# Minibinder against a PEP-CTERM domain protein: mutations at the tyrosine-rich face

The surface this binder covers is rich in aromatic side chains. Tyrosines from neighboring strands, a helix and a loop lie beside a tryptophan, and a glycine-containing loop with a phenylalanine and a nearby histidine borders them. The target is a PEP-CTERM protein-sorting domain-containing protein from Nostocales, and the binder is a 65-residue minibinder. No experiment stands behind this page: structures and binding effects alike are computed.

Target sequence: MTKFAIRKNLMRGCTLVVLTSVAAVTLSTSQAKAVVINFDDLSSGSPIPNGYQGFNWDNFYTLSGSQYVPSGYNNGTVSNPNVAYNAYGFPASVSINNSQFDFNSAYLTSAWNNGLNIVVEGFLNGVTKYSQTVTVDSTSATLFNFNFLGIDNLRFTSFGGINAGYFGSGEHFALDNFTYNQSANVPEPVTILGTLTAAGFGVILRRKQKQQQKAIAKA

Starting binder: MEELIEKIKELNISQEELKEIGAIGREYEIKIKLKGKEYQLLAKVIKENGEYKIDEKSVKLISEN

The two are predicted to dock like this:
Amino acid sequence: MTKFAIRKNLMRGCTLVVLTSVAAVTLSTSQAKAVVINFDDLSSGSPIPNGYQGFNWDNFYTLSGSQYVPSGYNNGTVSNPNVAYNAYGFPASVSINNSQFDFNSAYLTSAWNNGLNIVVEGFLNGVTKYSQTVTVDSTSATLFNFNFLGIDNLRFTSFGGINAGYFGSGEHFALDNFTYNQSANVPEPVTILGTLTAAGFGVILRRKQKQQQKAIAKA
Amino acid sequence: MEELIEKIKELNISQEELKEIGAIGREYEIKIKLKGKEYQLLAKVIKENGEYKIDEKSVKLISEN
Repeated sequence: MTKFAIRKNLMRGCTLVVLTSVAAVTLSTSQAKAVVINFDDLSSGSPIPNGYQGFNWDNFYTLSGSQYVPSGYNNGTVSNPNVAYNAYGFPASVSINNSQFDFNSAYLTSAWNNGLNIVVEGFLNGVTKYSQTVTVDSTSATLFNFNFLGIDNLRFTSFGGINAGYFGSGEHFALDNFTYNQSANVPEPVTILGTLTAAGFGVILRRKQKQQQKAIAKA
Repeated sequence: MEELIEKIKELNISQEELKEIGAIGREYEIKIKLKGKEYQLLAKVIKENGEYKIDEKSVKLISEN
């Protein structure tokens, strides 16, 4: 009698515990690690160097927005002191070698024009995967949620608008708080994140269950 | 103003300096001494045929001493 009842309860209890662990791991794997680049550790006035934050940078420079009042550079400074900008109003790009990333979001602000258009393009292996055109003013920073997934090159091309009446001109824009989730050739992030999360969560739960009668408290 | 513009042409501003100001898109500040006065001017930088230059049509006076 006692052996039969114990084996039956153990099998059902083990099945329920396993399902709970799988659900926890599945939920934690939906969270990608976001990285924010604010350019605030760079010198003002310089081109962003290749290798900065693991990217190649083309025609992106930094400046201190407070040195350009009034301008969209100043109004576009979300994290003090620096923004990135496209030198000469020319196209600018961010890329990664032998890898991929997810471009989530950035703040974009026109430096000199109101109604500036920016074509934002995401590529994988030289093929356009995403293309989105946004329109920005010079008076405040605007957050855009692009969510370009699995790209290796990101290009910004600005054009048009009407001069806002500052002491400058051109199709320049400020970019701040470049936000991305690193997705390139990563060893299975589900395995790494799930292992760490499940191990930590499981240990916490076991300690609480050993010290407290959790099932009795529910009853 | 024509005399000031002729003085601007004489300045021989380096292509590297003009390129740097054009990078940001701000106006270029120019100080000129003419006939015992000092003039402070603003001008735009333009790119023509692969070269950077002061846009003479954009020159405006800020102050004179």

In the starting model, the end of the binder's second helix and the loop after it do most of the work. Binder Ile24 packs against target Tyr68, Tyr73 and Tyr85, while the backbones of Ala23, Gly25 and Glu27 hydrogen-bond to target Tyr88, Ser169 and Phe167. Each round below tests one or more mutations on the incumbent, the best design so far.

## Leu42Lys and Lys60His

Both residues sit on binder strands at the rim, where each only grazes target Phe167. If Leu42Lys and Lys60His are engineered into this binder, the target is predicted to find it an essentially unchanged partner, and the starting design remains the incumbent. The pose shifts, Lys42 still skims Phe167, and His60 has no steady contact. Perhaps little changes because little was touching.

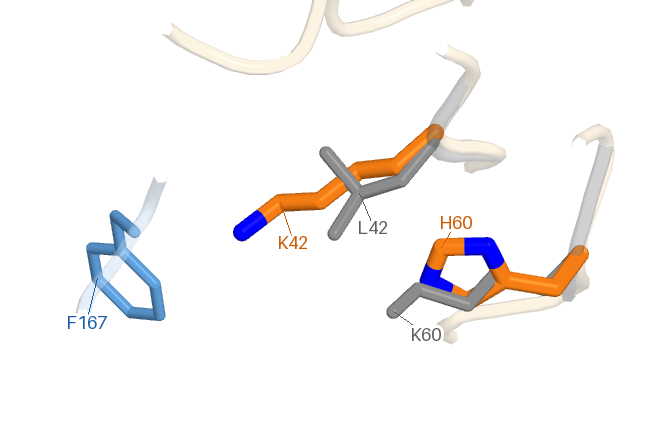
Leu42Lys and Lys60His near target Phe167, with the old binder laid onto the new pose: old side chains gray, new ones orange, target residues blue. Here and below, any dashes link polar atoms that lie close in one sampled model; some don't hold up in repeat predictions, and the text doesn't count them.

## Ala23Asn, Lys47Tyr, Tyr52Leu and Lys60Tyr

Ala23, on the second helix, packs on target Tyr88 and pairs with it backbone to backbone; its backbone also bonds to His172. Tyr52 packs on Tyr88 from a strand, while Lys47 and Lys60 lightly touch Phe90 and Phe167. Assuming the binder acquires all four mutations, the complex is predicted to be less stable, so the incumbent stays. The model settles on no reliable placement, leaving no new contacts to read. Losing the Tyr52 ring beside Tyr88 may contribute, but the four changes can't be separated.

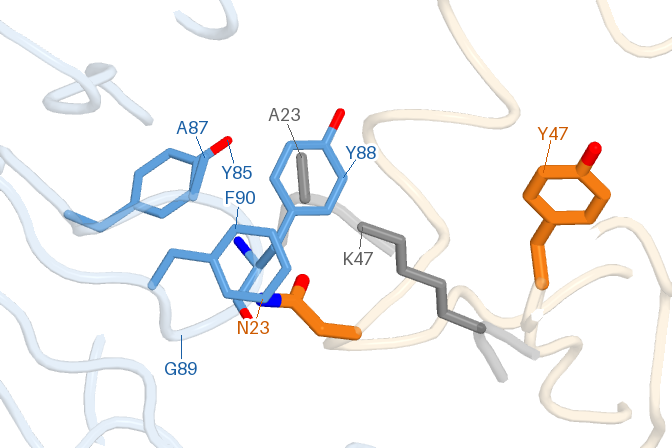
Ala23Asn and Lys47Tyr, laid onto the earlier pose, near target Tyr85, Ala87, Tyr88, Gly89 and Phe90.

## Gly25Gln and Arg26Met

These neighbors lie in the loop after the second helix. Gly25 pairs backbone to backbone with target Ser169, and Arg26 packs on Tyr68. Curator note: with Gly25Gln and Arg26Met in place, the binder plausibly binds the target worse, as far as prediction can tell, and the incumbent is kept. The new interface can't be modelled with confidence. One possible reason is that a long side chain at position 25 crowds a spot where glycine has none.

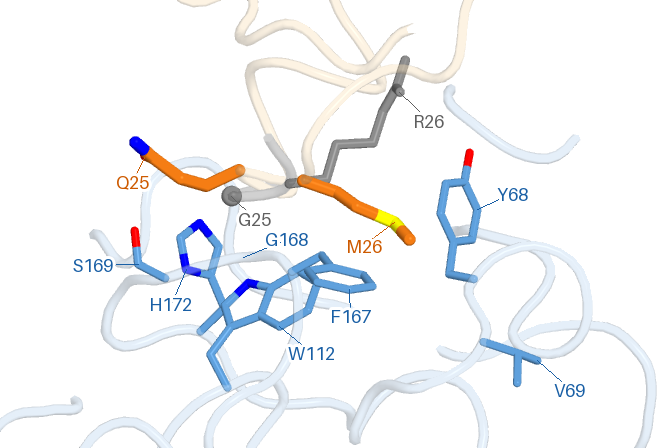
Gly25Gln and Arg26Met near target Tyr68, Trp112, Phe167, Ser169 and His172.

## Ile24Leu, Gly25Leu, Arg26Tyr and Glu27Leu

This round rewrites four consecutive residues. Besides its packing on the three tyrosines, Ile24 makes backbone bonds to target Tyr73 and Trp112; Gly25 pairs with Ser169, Arg26 packs on Tyr68, and Glu27 both pairs with and packs on Phe167. To sum up the set in a word, the prediction is "worse", and the incumbent stands. No dependable pose emerges, so the contacts can't show which change matters most.

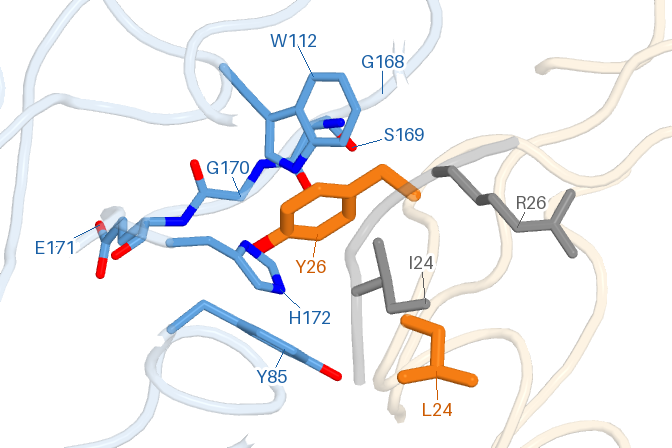
Ile24Leu and Arg26Tyr, laid onto the earlier pose, near target Tyr85, Trp112, Ser169 and His172.

## Ala23Arg, Arg26Phe, Ile32Leu and Leu42Val

Ala23 contacts target Tyr88 and His172, Arg26 packs on Tyr68, and Leu42 skims Phe167; Ile32 has no steady target contact. With these four mutations engineered in, the target is predicted to find the binder a tighter partner, and this design becomes the incumbent. Arg23 keeps the backbone bonds, packs on Tyr61, Tyr85, Ala87 and Tyr88, and hydrogen-bonds to Tyr85. Phe26 packs on Tyr68 and Trp112. Arginine's length and polarity plausibly suit the tyrosines, though the pose also shifts and the credit is shared.

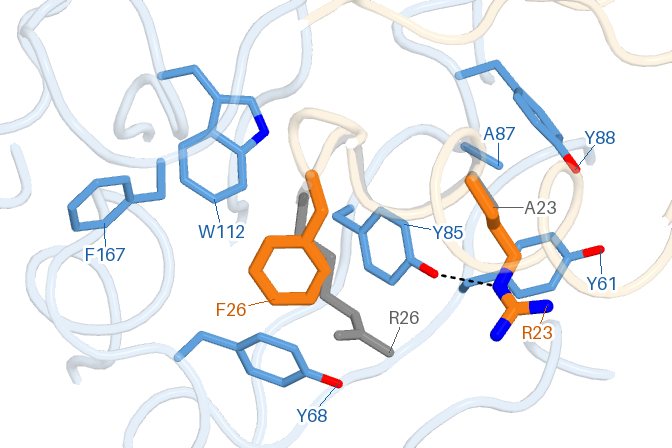
Ala23Arg and Arg26Phe near target Tyr61, Tyr68, Tyr85, Tyr88 and Trp112.

## Glu27Arg

Loop residue Glu27 pairs backbone to backbone with target Phe167 and packs on Phe167 and Gly168. Assuming the binder acquires Glu27Arg, the complex is predicted to be less stable, and the incumbent holds. Arg27 keeps those contacts and adds a side-chain bond to the backbone of Tyr166. Elsewhere, however, backbone bonds from Lys19 to Tyr88 and from Gly25 to His172 disappear, as does a salt bridge between binder Lys44 and target Glu171. Those losses probably outweigh the local gain.

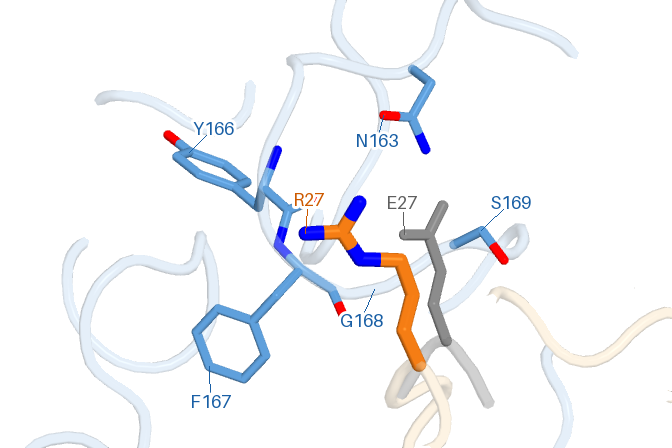
Glu27Arg near target Tyr166, Phe167, Gly168 and Ser169.

## Lys19Val and Ile24Asn

Both positions are on the second helix. Lys19 makes a backbone bond to target Tyr88, and Ile24 packs on Tyr68, Tyr73 and Tyr85. Curator note: with Lys19Val and Ile24Asn in place, the binder plausibly binds worse by prediction, so the incumbent remains. Val19 only brushes Tyr88. Asn24 keeps its backbone bonds but no longer packs on Tyr68, and the Arg23 bond to Tyr85 is lost. A polar side chain may suit this tyrosine-lined spot less well than isoleucine, though the two changes come together.

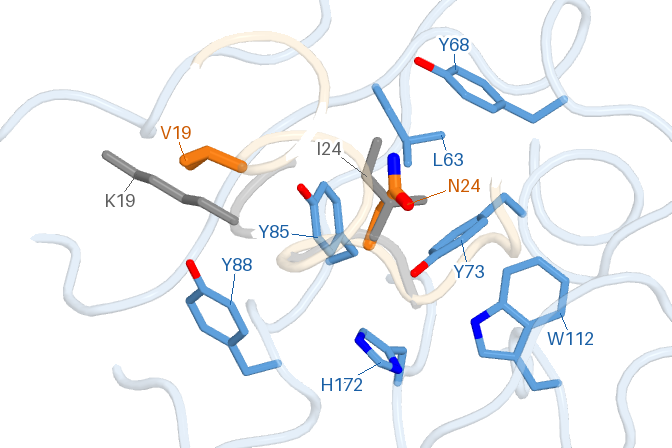
Lys19Val and Ile24Asn near target Tyr68, Tyr73, Tyr85, Tyr88 and Trp112.

## Arg23Lys, Gly25Ala, Glu27Trp and Tyr52Phe

Arg23 spans target Tyr61, Tyr85, Ala87 and Tyr88; Gly25 bonds to Ser169 and His172; Glu27 meets Phe167 and Gly168; and Tyr52 packs on and hydrogen-bonds to Tyr88. In a word, the prediction for this set is "much worse", and the incumbent is retained. The modelled interface is too uncertain to interpret. Phenylalanine can't replace tyrosine's hydrogen bond, which may be part of the cost, but no single mutation can be blamed.

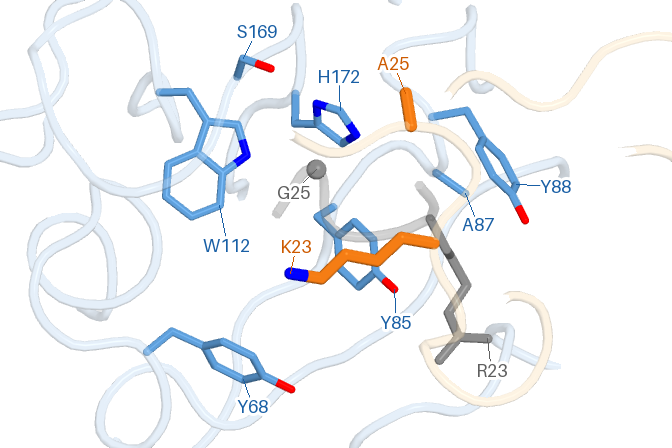
Arg23Lys and Gly25Ala, laid onto the earlier pose, near target Tyr85, Tyr88, Ser169 and His172.

## Lys19Trp, Ile24His, Gly25Ala and Glu27Ser

Lys19 offers its backbone to target Tyr88, Ile24 packs among Tyr68, Tyr73 and Tyr85, Gly25 bonds to Ser169 and His172, and Glu27 sits against Phe167 and Gly168. If all four mutations are engineered in, the target is predicted to find the binder a far looser partner. The incumbent carries on. Again there is no trustworthy pose, so the contacts explain nothing directly.

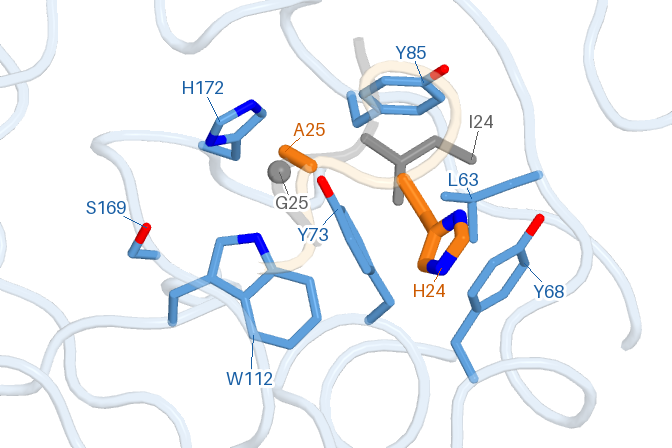
Ile24His and Gly25Ala, laid onto the earlier pose, near target Tyr68, Tyr73, Tyr85, Ser169 and His172.

## Gly22Tyr

Gly22, on the second helix, contributes only a backbone bond to target His172. Assuming the binder acquires Gly22Tyr, the complex is predicted to be more stable, and the mutation is carried forward in a new incumbent. Tyr22 packs on Tyr88, Ile24 picks up a backbone bond to His172, and Ile62 now packs on Phe167. Backbone bonds from Lys19 and Gly25 are lost. Since this is a single mutation, the gain is its own, plausibly through the new aromatic contact.

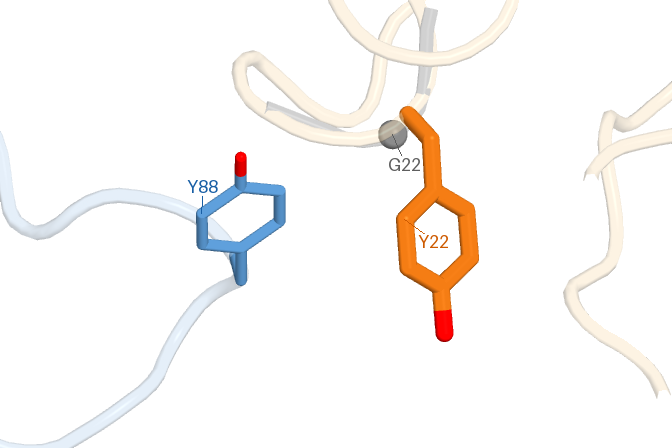
Gly22Tyr near target Tyr88.

## Ile24Arg and Gly25Phe

Ile24 packs on target Tyr68, Tyr73 and Tyr85, with backbone bonds to Tyr73, Trp112 and His172; Gly25 pairs with Ser169. Curator note: with Ile24Arg and Gly25Phe in place, the binder plausibly binds far worse, on prediction alone, and the incumbent is unchanged. The placement is unreliable. Putting a charge where isoleucine packs, and a large ring where glycine sits, are both plausible causes.

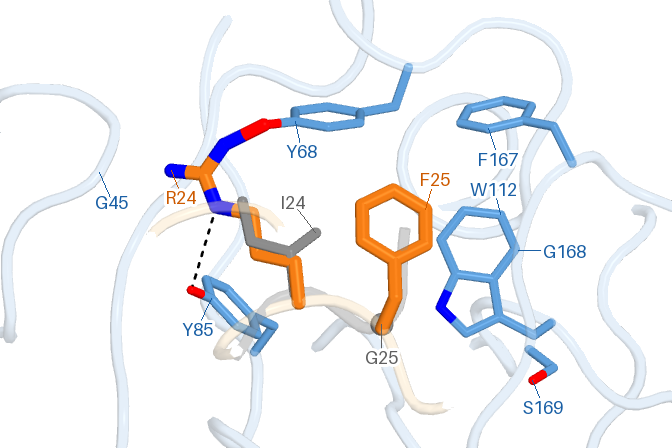
Ile24Arg and Gly25Phe near target Tyr68, Tyr85, Trp112, Phe167 and Ser169.

## Ile24Tyr

Here Ile24 changes alone, with the same three tyrosines and three backbone bonds at stake. Summed up in a word, the predicted effect is "worse", and the incumbent stays. The pose shifts: Tyr24 packs on target Leu63 and Tyr85 but leaves Tyr68 and Tyr73, and its backbone bond to His172 goes. Gly25 regains a bond to His172 and Phe26 reaches Tyr73, evidently without full compensation. The larger ring probably doesn't fit the space isoleucine fills.

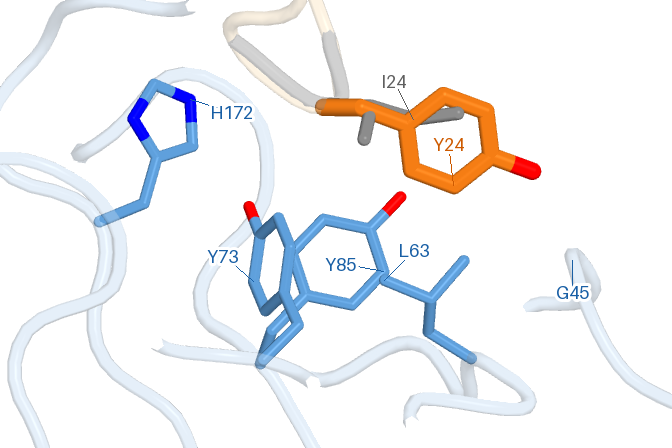
Ile24Tyr near target Leu63, Tyr73, Tyr85 and His172, with the old binder laid onto the new pose.

## Ile24Met, Gly25Glu, Glu27Ile and Tyr52Trp

Ile24 and Gly25 keep the roles just described, Glu27 pairs with and packs on target Phe167, and Tyr52 now only skims Tyr88. Engineered together, these mutations are predicted to make the binder a much looser partner for the target, leaving the incumbent in place. The model can't fix the interface, and the four effects stay tangled.

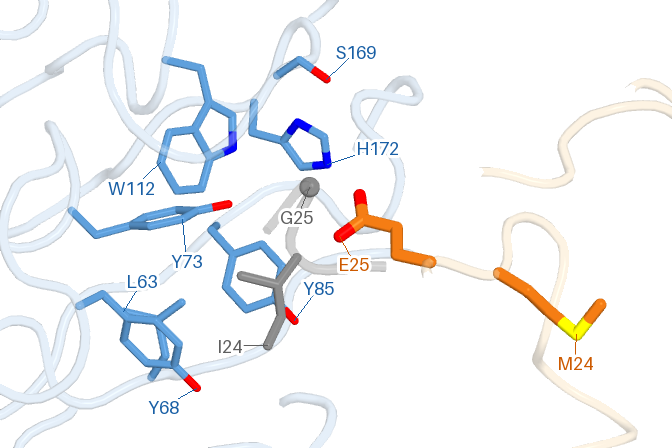
Ile24Met and Gly25Glu, laid onto the earlier pose, near target Tyr68, Tyr73, Tyr85, Trp112 and Ser169.

## Tyr52Glu and Ile62Asn

Both mutations fall on binder strands: Tyr52 lightly touches target Tyr88, and Ile62 packs on Phe167. Assuming the binder acquires both, the complex is predicted to be far less stable, so neither is kept. No firm pose is available. Replacing nonpolar Ile62 with polar asparagine beside Phe167 is a plausible cost, but Tyr52Glu may matter as much.

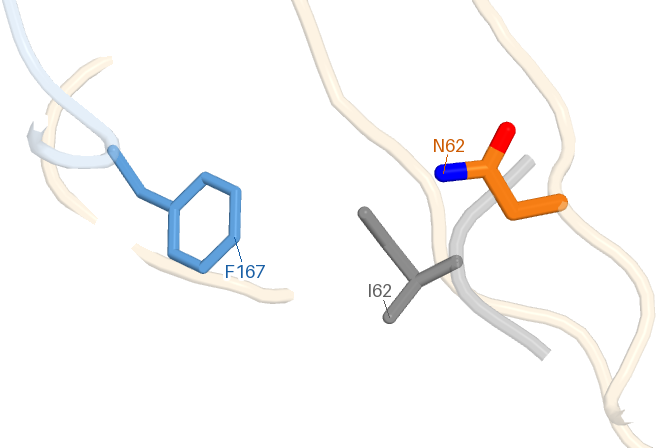
Ile62Asn, laid onto the earlier pose, near target Phe167.

## Tyr22His, Arg23Lys, Ile24Tyr and Lys44Leu

Tyr22 packs on target Tyr88, Arg23 spans Tyr61 to Tyr88, Ile24 sits among its tyrosines, and Lys44 brushes Ser169. Curator note: with all four mutations in place, the binder plausibly binds much worse, according to the prediction, and the incumbent survives. The interface isn't resolved with confidence. Ile24Tyr is already unfavorable alone; what the others add is unknown.

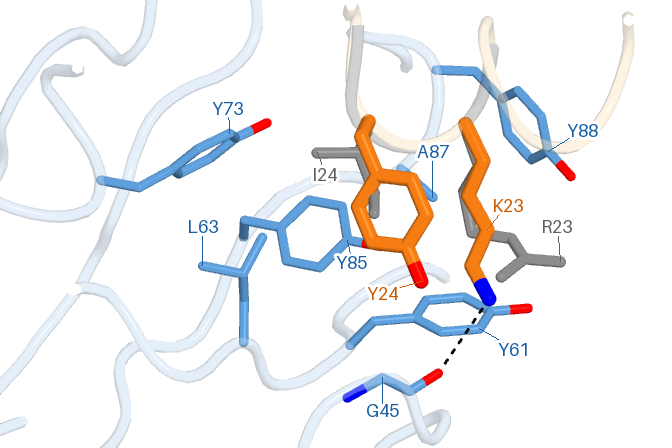
Arg23Lys and Ile24Tyr near target Tyr61, Leu63, Tyr73, Tyr85 and Tyr88.

## Lys19Glu and Phe26Gly

Lys19 only brushes target Tyr88, whereas Phe26 packs on Tyr68 and Trp112. In a word, the predicted result is "better", and the pair enters a new incumbent. Glu19 hydrogen-bonds to Tyr88, Arg23 gains a side-chain bond to the backbone of Gly45, and Gly25 bonds to His172 as Ile24 lets it go. Gly26 retains only faint contacts. The new polar bonds may offset the lost packing, but the two mutations aren't separated.

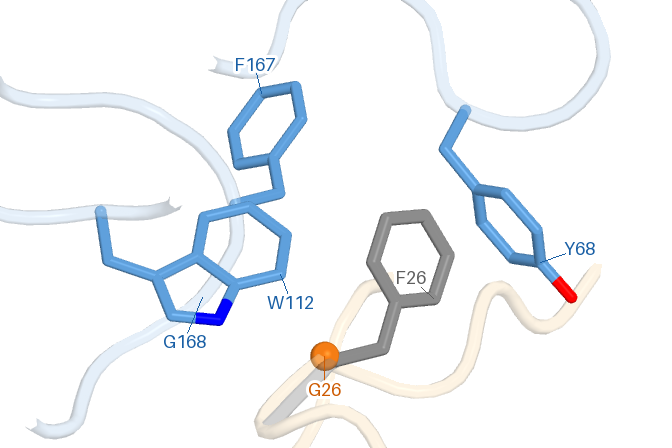
Phe26Gly near target Tyr68, Trp112, Phe167 and Gly168.

## Gly26Lys

Gly26 lightly touches target Trp112, Phe167 and Gly168. If Gly26Lys is engineered into this binder, the target is predicted to find it a practically unchanged partner, so the incumbent keeps its glycine. Lys26 packs on Tyr68 and Trp112, while the backbone bond to His172 passes from Gly25 to Ile24. The added packing apparently brings no net benefit.

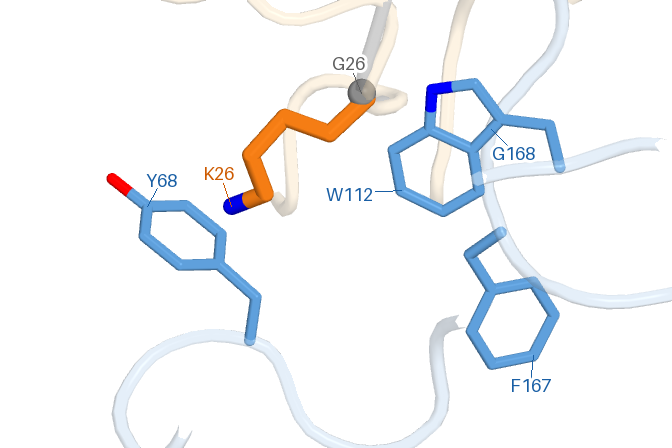
Gly26Lys near target Tyr68, Trp112, Phe167 and Gly168.

## Glu19Met, Glu20Gln, Tyr22Gln and Ile24Asn

All four lie on the second helix. Glu19 hydrogen-bonds to target Tyr88, Glu20 skims Gly45 and Tyr68, Tyr22 packs on Tyr88, and Ile24 packs on Tyr68, Tyr73 and Tyr85. Assuming the binder acquires the set, the complex is predicted to be less stable, and the incumbent stays. Asn24 bonds to Tyr68 and Gln20 packs on Gly45, but Met19 loses its contact, Gln22 barely reaches Tyr88, and Arg23 drops its bond to Tyr85. Weaker engagement of Tyr88 and Tyr85 is the likeliest reason.

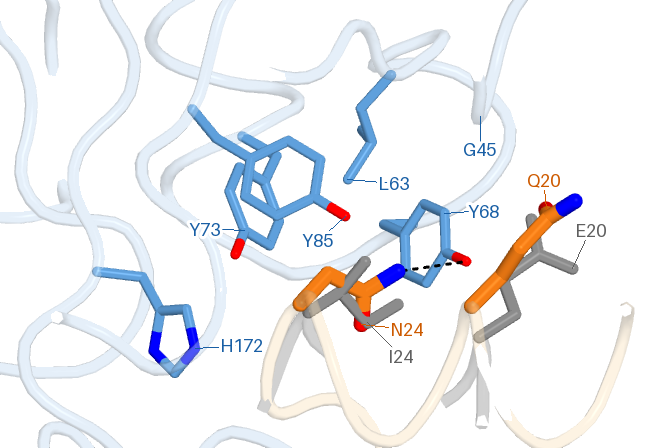
Glu20Gln and Ile24Asn near target Gly45, Leu63, Tyr68, Tyr73 and Tyr85.

## The final design

The overall best is the design from the Lys19Glu and Phe26Gly round. It differs from the start by Lys19Glu, Gly22Tyr, Ala23Arg, Arg26Gly, Ile32Leu and Leu42Val, and is predicted to bind far better than the start, with a confidently modelled interface.

Final binder: MEELIEKIKELNISQEELEEIYRIGGEYEIKLKLKGKEYQLVAKVIKENGEYKIDEKSVKLISEN

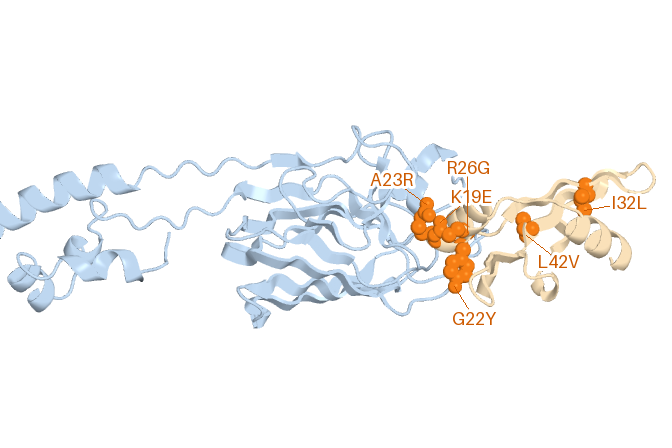
The whole final complex, target pale blue and binder pale orange, with side chains that differ from the start as orange spheres.

## What this target wants from a binder

The predictions favor a second helix whose end meets the target's tyrosines with mixed chemistry. Position 22 has the clearest lesson: an aromatic tyrosine against target Tyr88 helps on its own. Position 24 favors isoleucine among Tyr68, Tyr73 and Tyr85. Tyrosine is worse there even alone, and leucine, methionine, asparagine, histidine and arginine all appear only in losing combinations.

At position 23, a long arginine that can both pack and hydrogen-bond looks favorable, and lysine appears only in losing sets. At position 19, glutamate's bond to Tyr88 looks useful. Both helpful changes arrived with others, so their separate shares are unknown.

In the loop, glycine at 25 is the cautious choice, since every replacement falls in a losing combination, though none was tried alone. Glutamate at 27 is better kept: arginine is worse by itself, even with its local contacts intact. Position 26 is more forgiving, with glycine and lysine predicted to be about equal.

On the strands, Val42 and Ile62 offer Phe167 nonpolar packing, and keeping Tyr52 is prudent, although its replacements were never isolated. The main things to avoid are bulk or charge at 24, side chains at 25, and trading away contacts with Tyr88 and Tyr85 for new ones at the edge.